Client: The target is the divalent-cation tolerance protein CutA, from Alteromonadaceae. The site is a helix with its neighbouring loops and strands.

Target sequence: MKASACLALTTCPSEDVAQKLASELVKRRLAACVNIIPGITSVYSWQGQVNQDAECKLLIKTRQDVVQAAYNCVIELHPYDVPEWMIIIVAGGSEDYLSWLDNSIKT

Starting minibinder, 88 residues: GKREISKKEFLKIYKDFYENNKDKMPRPIKAVDPEESDDLTFILDDYIIKNKDGSESLVKAISIYDEDDNLVGMMGGKRKVEDIKKDN

The predicted pose of the binder on its target:
């Protein structure tokens, strides 16, 4: 693998936005796969208030050397100016799955 | 465009980012103390996009690497160009 695999996390306000983001990431080969988890509830404190929003979570399976390009793609298309973005480095996985992930992402 | 930037350039972008986005999120990034992290590498990628309504936005993303090339931070977002001109 050219670089370590990583899982990038973002949230979307609707499934329509999530589908557009996921499709574009895969089309540009910035992610091998994007899981869309609809129907999440986000509970957080913001500006002195506890908020609760219905959202979608995206699990973006990508590689560390393209994750900045993936982030840029999300920023372009996301309805928020500053979307959530968290990275989890993949410590390991099955050889065949990680090989497929690597081959699906641009070099 | 994508390029390595200096610590001073990063700090300026970070301050501008915080000031322009504090109403949209609690804090953009504070995981790295810039005064204690002289061995970090900062990679900026910025460019202008055209929005659906015909307006333009400046996209900026920064990746932060330690001395072993580990990704240790990221920040980014977009702003409409017209809003940047009003602030300057």
């Amino acid at each position: 693998m050219k670089a370590s695999a990583c899982l990038a996390l973002t949230t979307c306000p609707s499934e329509d936005v999530a589908q557009k983001l996921a499709s574009e990431l895969v089309k540009r080969r910035l992610a091998a796969c994007v899981n869309i988890i609809p129907g999440i509830t986000s509970v957080y404190s913001w500006q002195g208030q506890v908020n609760q929003d219905a959202e979608c979570k995206l699990l973006i399976k990508t590689r560390q050397d393209v994750v900045q390009a993936a982030y840029n793609c999300v920023i372009e298309l996301h309805p928020y100016d500053v979307p959530e973005w968290m990275i989890i480095i993949v410590a390991g996985g099955s050889e065949d799955y990680l090989s497929w992930l690597d081959n699906s992402i641009k070099t | 465009g994508k390029r390595e930037i200096s610590k001073k350039e990063f700090l300026k972008i970070y301050k501008d980012f915080y000031e322009n986005n504090k109403d949209k999120m609690p804090r953009p990034i504070k995981a790295v103390d810039p005064e204690e992290s002289d061995d970090l590498t900062f990679i900026l990628d910025d460019y202008i996009i055209k929005n659906k309504d015909g307006s333009e936005s400046l996209v900026k993303a920064i990746s932060i690497y330690d001395e072993d090339d580990n990704l240790v931070g990221m920040m980014g977002g977009k702003r409409k160009v017209e809003d940047i001109k009003k602030d300057n």

How do they meet?

Consultant: Every structure and binding outcome here is computed, not measured. The binder's strands lie against the target helix carrying Gln68, Tyr71, Asn72, Ile75 and Glu76. Its own helix and loops reach the target's Trp46, Asp81 and Val82. Each mutant is built on, and compared with, the best design so far, the incumbent.

Client: What do K2R, K24A and A61D together do to the predicted strength of the complex?

Consultant: They weaken it greatly, leaving no reliable pose, so the start remains the incumbent. There, binder Lys2 grazes target Gln68, Lys24 forms a salt bridge with target Asp81, and Ala61 rests against target Tyr71. Burying a charge at position 61 is a plausible cause, but the changes aren't separated.

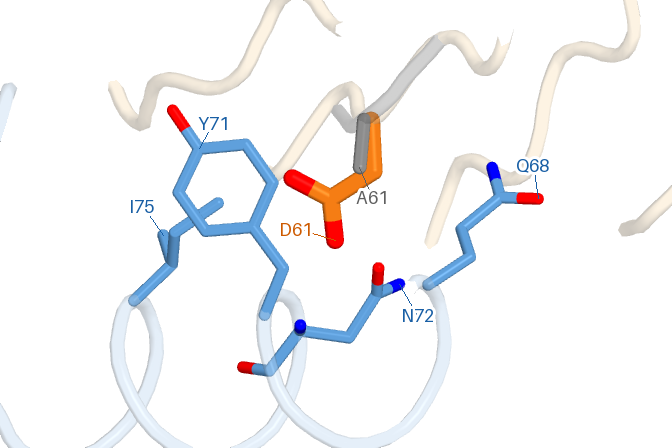
A61D laid onto the earlier pose near target Gln68, Tyr71, Asn72 and Ile75, with the old side chain gray, the new orange and target residues blue. Each close-up shows one of several predicted models, with close polar atoms joined by dashes; the description keeps to bonds found in a majority of the models.

Client: Up, down or flat: how does F17L affect predicted binding?

Consultant: Flat, so it isn't kept. Phe17, in the binder's helix, lies against target Val82, which the smaller leucine only brushes. Binder Leu71 meanwhile settles against target Gln64, perhaps offsetting that loss.

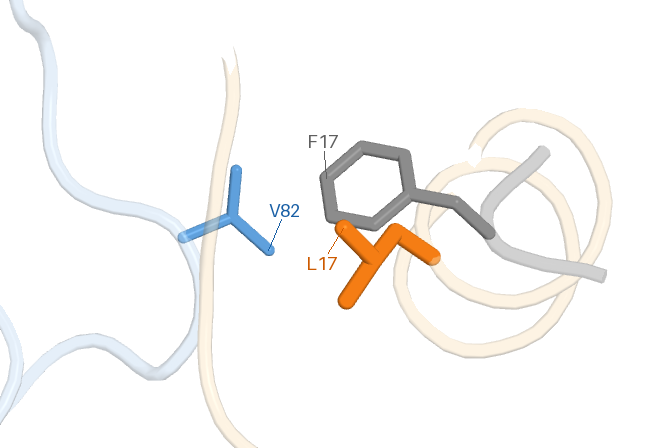
F17L beside target Val82.

Client: Does I49N give the target a stronger partner than the incumbent?

Consultant: No, a weaker one by prediction, and it is dropped. Both side chains at this strand position contact target Glu76, so the contacts don't explain it. Isoleucine may better suit the strand and the glutamate's nonpolar stem.

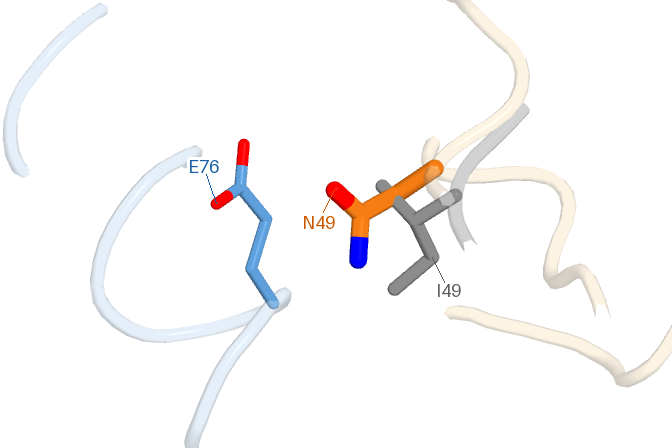
I49N beside target Glu76.

Client: Any binding penalty from K22M, Y47N and A61Q?

Consultant: Yes, a large predicted penalty, with no dependable pose. In the incumbent, which stays, binder Lys22 skims target Trp46, while Tyr47 lies against and hydrogen-bonds to target Asn72 and Glu76. Asparagine may lack that reach, and glutamine may crowd the space Ala61 occupies beside target Tyr71.

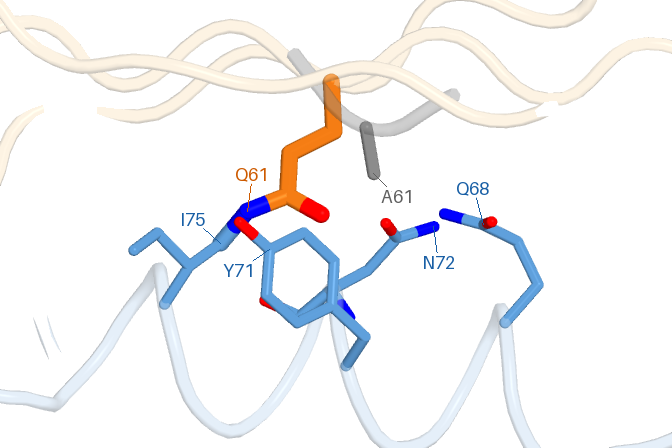
A61Q among target Gln68, Tyr71, Asn72 and Ile75.

Client: Sort K24A with K60R and A61S: stronger binder, weaker binder or no change?

Consultant: Stronger binder, as modelled, and the new incumbent. Binder Ser61 keeps alanine's backbone hydrogen bond to target Gln68 and its contact with Tyr71, and adds hydrogen bonds to target Gln68 and Asn72. Binder Arg60 only grazes the helix, and Ala24 gives up the salt bridge. A small hydroxyl seems well suited to those target amides, though no change can take sole credit.

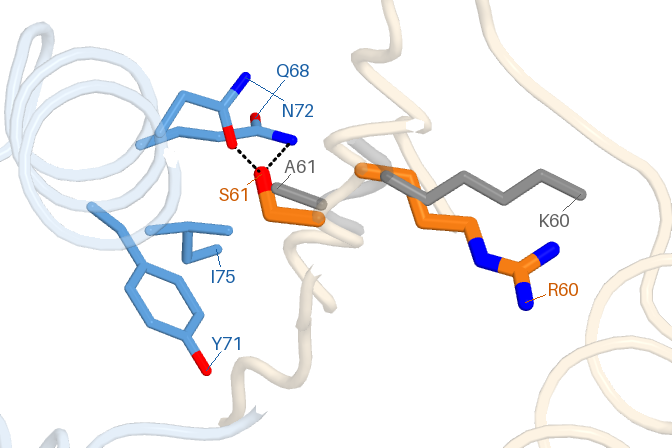
A61S and K60R beside target Gln68, Tyr71, Asn72 and Ile75.

Client: What does R27H do to the strength of the complex?

Consultant: Nothing notable is predicted, so it isn't adopted. The binder's loop residue Arg27 has no lasting contact, whereas histidine leans on target Tyr44. Losses elsewhere, including binder Asn21's contact with target Val82, may cancel that gain.

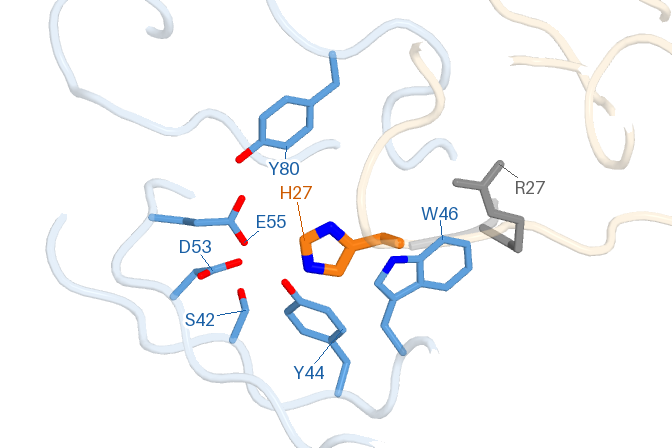
R27H near target Tyr44, Trp46 and Tyr80.

Client: Is binding up, down or flat with I29K, I62G and L71Q?

Consultant: Far down in the prediction, with no trustworthy placement, so the incumbent stands. Beforehand, binder Ile29 makes no stable contact, Ile62 brushes target Gln68, and Leu71 rests on target Gln64. Losing these hydrophobic side chains, and putting glycine in a strand, may undermine the binder's own fold.

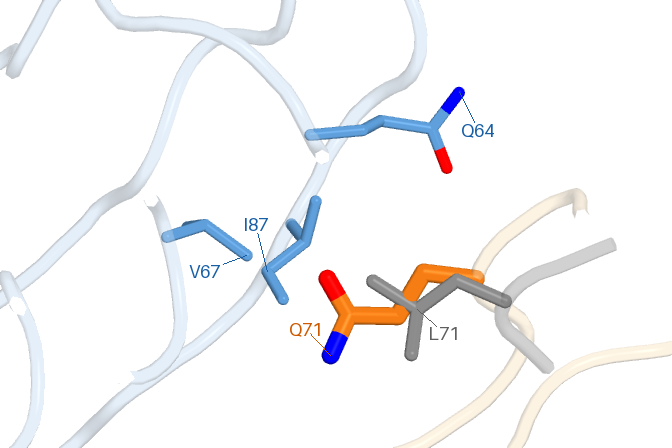
L71Q near target Gln64, Val67 and Ile87.

Client: Does L71F make a stronger partner for the target?

Consultant: No, a weaker one is predicted, and leucine stays. This binder loop residue switches from target Gln64 to Ile87. Binder Met74 also loses target Val67, and binder Asn21 loses target Val82. The rigid ring may disturb the neighbouring packing.

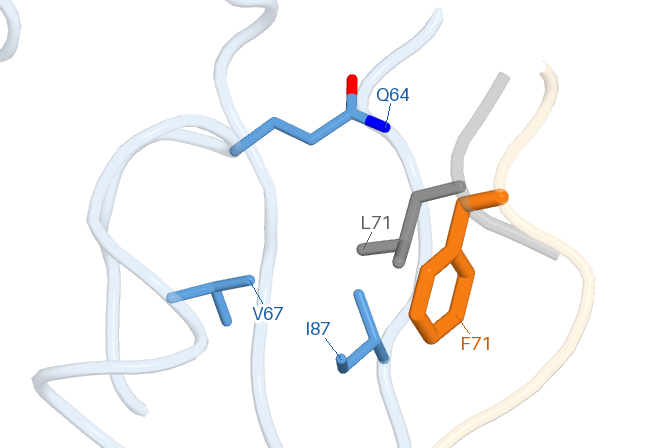
L71F near target Gln64, Val67 and Ile87.

Client: Do K22E, M25F and S61N carry any binding penalty?

Consultant: Yes, a heavy computed one, with no convincing pose, so none is kept. Binder loop residues Lys22 and Met25 hardly engage the target, while Ser61 sits against its helix. Asparagine can also hydrogen-bond but may be too large there, although the loop changes could contribute.

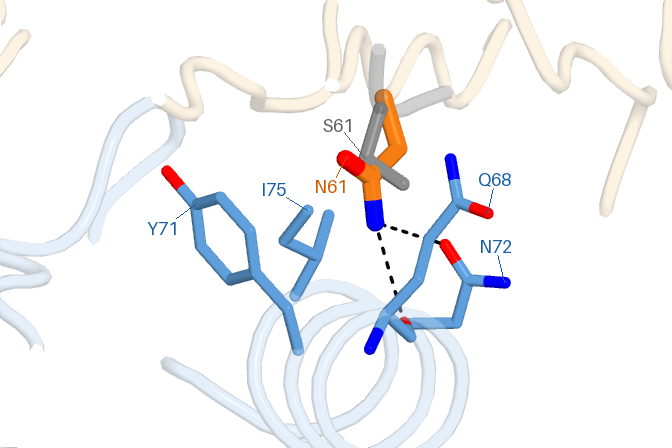
S61N among target Gln68, Tyr71, Asn72 and Ile75.

Client: Which bin takes I43Q: stronger, weaker or no change?

Consultant: No change in predicted binding, and isoleucine stays. This strand position hydrogen-bonds to target Gln68 through the backbone in both designs, which probably explains the tolerance.

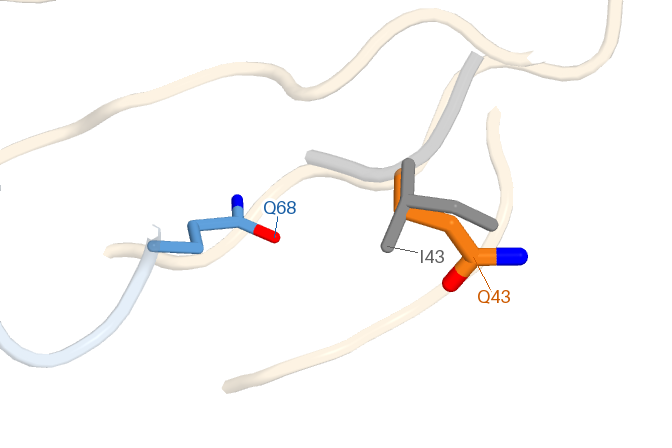
I43Q beside target Gln68.

Client: What does the reversal A24K do to the complex's strength?

Consultant: Nothing notable, as computed, so Ala24 remains. Both residues skim target Trp46, and lysine brushes target Asp81 without restoring the salt bridge. That suggests the earlier gain comes from A61S, K60R or both.

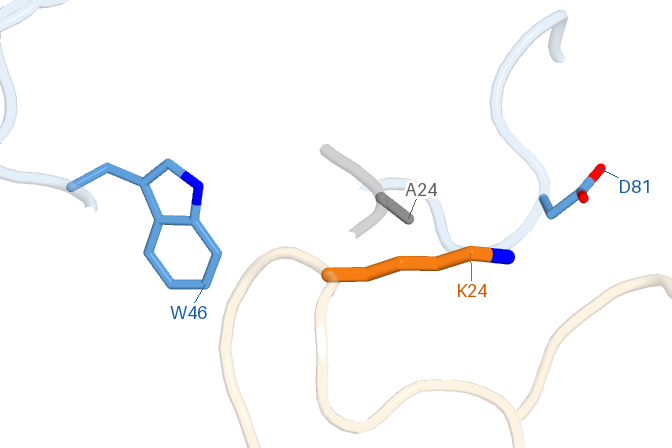
A24K near target Trp46 and Asp81.

Client: Up, down or flat for K2Q, A24K and L71M together?

Consultant: Predicted binding goes down, and the mutant is set aside. Binder Gln2 grazes target Gln68 as lysine does, Lys24 finds no lasting partner, and Met71 keeps target Gln64 while adding Val67. The contacts don't account for the decline, since packing appears to increase.

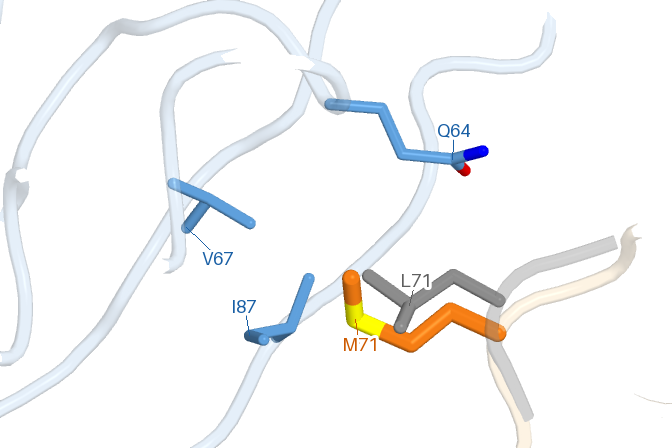
L71M near target Gln64, Val67 and Ile87.

Client: Would D23K, D45G and L71F give the target a stronger partner?

Consultant: No, a far weaker one in the model, so the incumbent holds. Binder Asp45 lies against target Gln68 and hydrogen-bonds to target Asn72, whereas glycine retains only the backbone bond. Binder position 23 stays peripheral, and Phe71 again shifts to target Ile87. L71F alone costs less, so losing Asp45's side chain plausibly adds damage, though D23K isn't excluded.

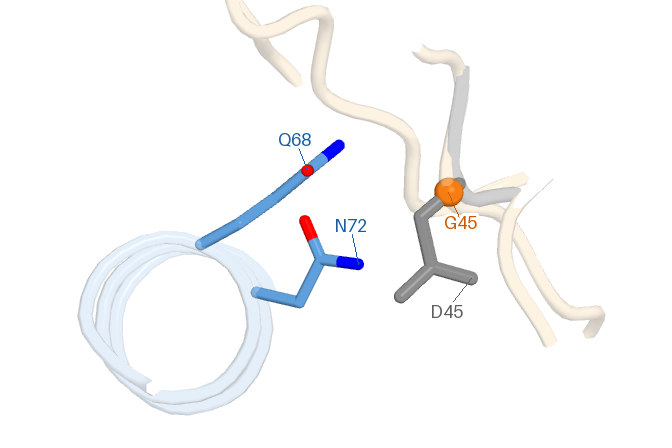
D45G beside target Gln68 and Asn72.

Client: Any binding penalty from P28A?

Consultant: None predicted, and no bonus either, so proline stays. Neither residue at this binder loop position makes sustained contact with the target.

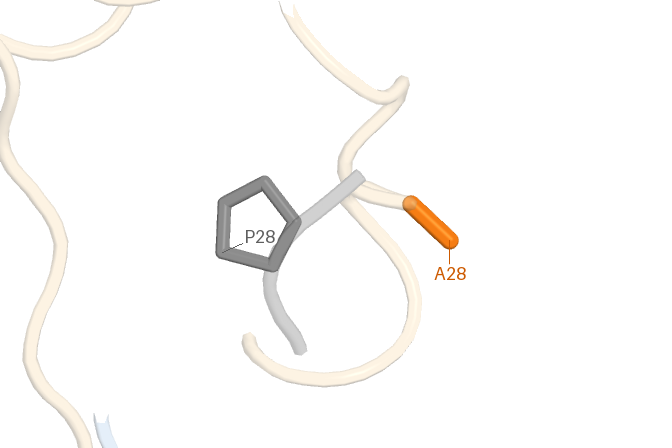
P28A, with the old binder laid onto the mutant's pose and no target residue close enough to draw.

Client: Where does F17I fall: stronger binder, weaker binder or no change?

Consultant: Stronger binder by prediction, and it becomes the incumbent. In this background, both phenylalanine and isoleucine only brush target Val82. The differences lie nearby: binder Tyr18 now rests on that valine, and binder Asn21 trades it for a hydrogen bond to target Asp81. Isoleucine's branching near the backbone may reseat the binder's helix. Leucine brings no such gain, though that comparison is with the starting design.

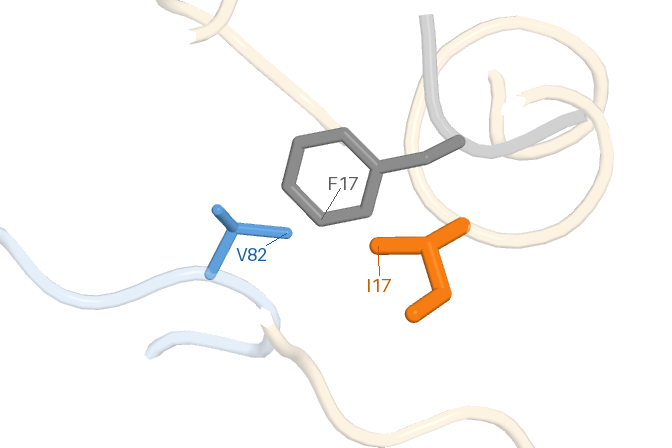
F17I beside target Val82.

Client: What do M25R, S63D and G76E do to the strength of the complex?

Consultant: They weaken it sharply in the prediction, and are discarded. The binder adopts a different pose. Its Arg25, replacing a methionine that skims target Trp46, forms salt bridges with target Asp53 and Glu55. Binder position 63 swaps a hydrogen bond to target Gln68 for a salt bridge with target Lys20. Binder position 76 loses its backbone bond to target Tyr71 and meets target Pro13 and Ser14. Glutamate may not fit where glycine does, and the new charge pairs apparently can't replace the original fit.

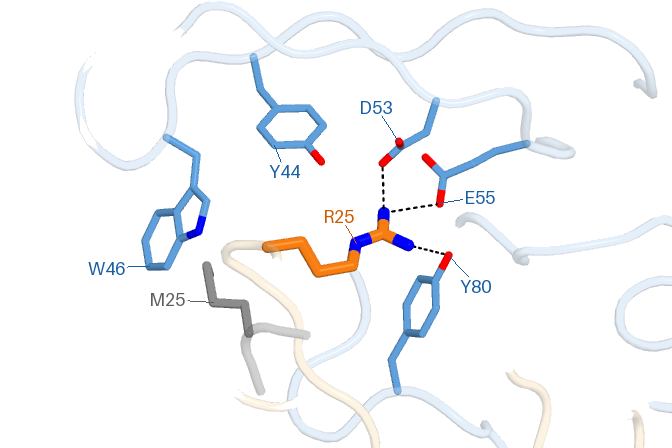
M25R, with the old binder laid onto the mutant's pose, near target Tyr44, Trp46, Asp53, Glu55 and Tyr80.

Client: Do K2R, R60W and G77M send binding up, down or leave it flat?

Consultant: Down, as modelled, so none is carried forward. Binder positions 2 and 60 remain marginal, while Met77 presses on target Asp81 and Val82, which glycine only grazes. Binder Tyr18 and Asn21 lose their hold on that loop, and binder Lys78 loses its hydrogen bond to target Ile75's backbone. Methionine may be displacing more useful contacts.

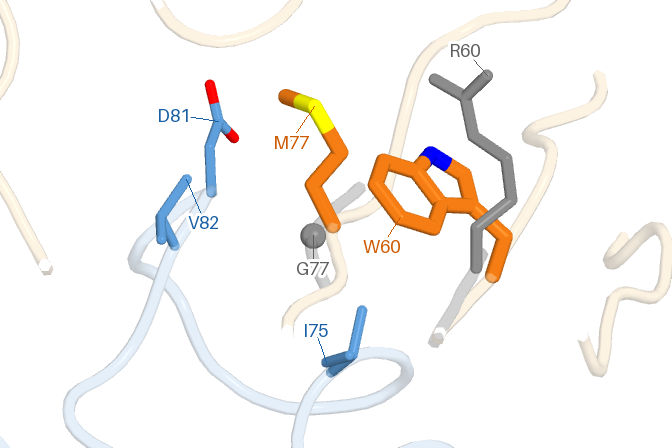
G77M and R60W near target Ile75, Asp81 and Val82.

Client: Does V59G give the target a stronger partner than the incumbent?

Consultant: No, an equivalent one is predicted, and valine stays. Binder Val59 lies against target Asn72, Ile75 and Glu76, while glycine scarcely reaches Ile75. Binder Asp45 and Tyr47 lose some contacts too, but binder Lys78 gains packing against target Ile75 and Asp81, which may compensate.

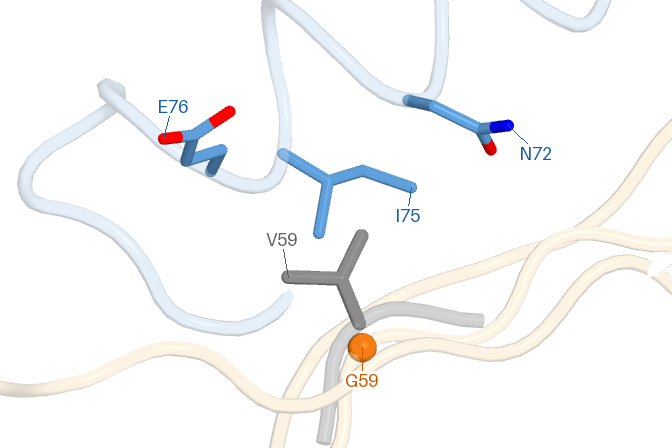
V59G beside target Asn72, Ile75 and Glu76.

Client: Which design is best overall?

Consultant: The one carrying F17I, K24A, K60R and A61S. It is predicted to bind far better than the start, with a confidently modelled interface.

Its sequence: GKREISKKEFLKIYKDIYENNKDAMPRPIKAVDPEESDDLTFILDDYIIKNKDGSESLVRSISIYDEDDNLVGMMGGKRKVEDIKKDN

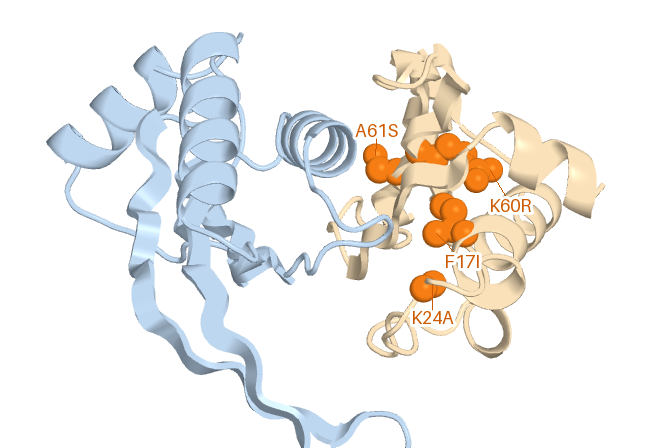
The whole final complex, with the target pale blue, the binder pale orange and side chains that differ from the start as orange spheres.

Client: What does this target want from a binder?

Consultant: The predictions favor strands lying close along the target helix, with hydrogen-bonding side chains facing its polar residues. Binder Asp45, Ser61 and Ser63 serve target Gln68 and Asn72 between them, and binder Tyr47 reaches target Glu76. Binder Ile43 and Gly76 add backbone bonds.

Nonpolar side chains supply the packing: binder Met74 against target Val67, Tyr71, Trp85 and Ile87, and binder Ile49 against target Glu76. Around the target's Asp81 and Val82 loop, the favored arrangement has binder Lys78 bonding to backbone, Asn21 offering an amide and Tyr18 a ring, with isoleucine nearby at 17.

Binder positions 24, 27, 28, 43 and 59 tolerate the single changes tried. The predictions argue against asparagine at 49 and phenylalanine at 71. Less certainly, since the evidence comes from combined changes, they favor keeping 61 no larger than serine, keeping glycine at 76 and 77, and avoiding glycine at 45 and 62.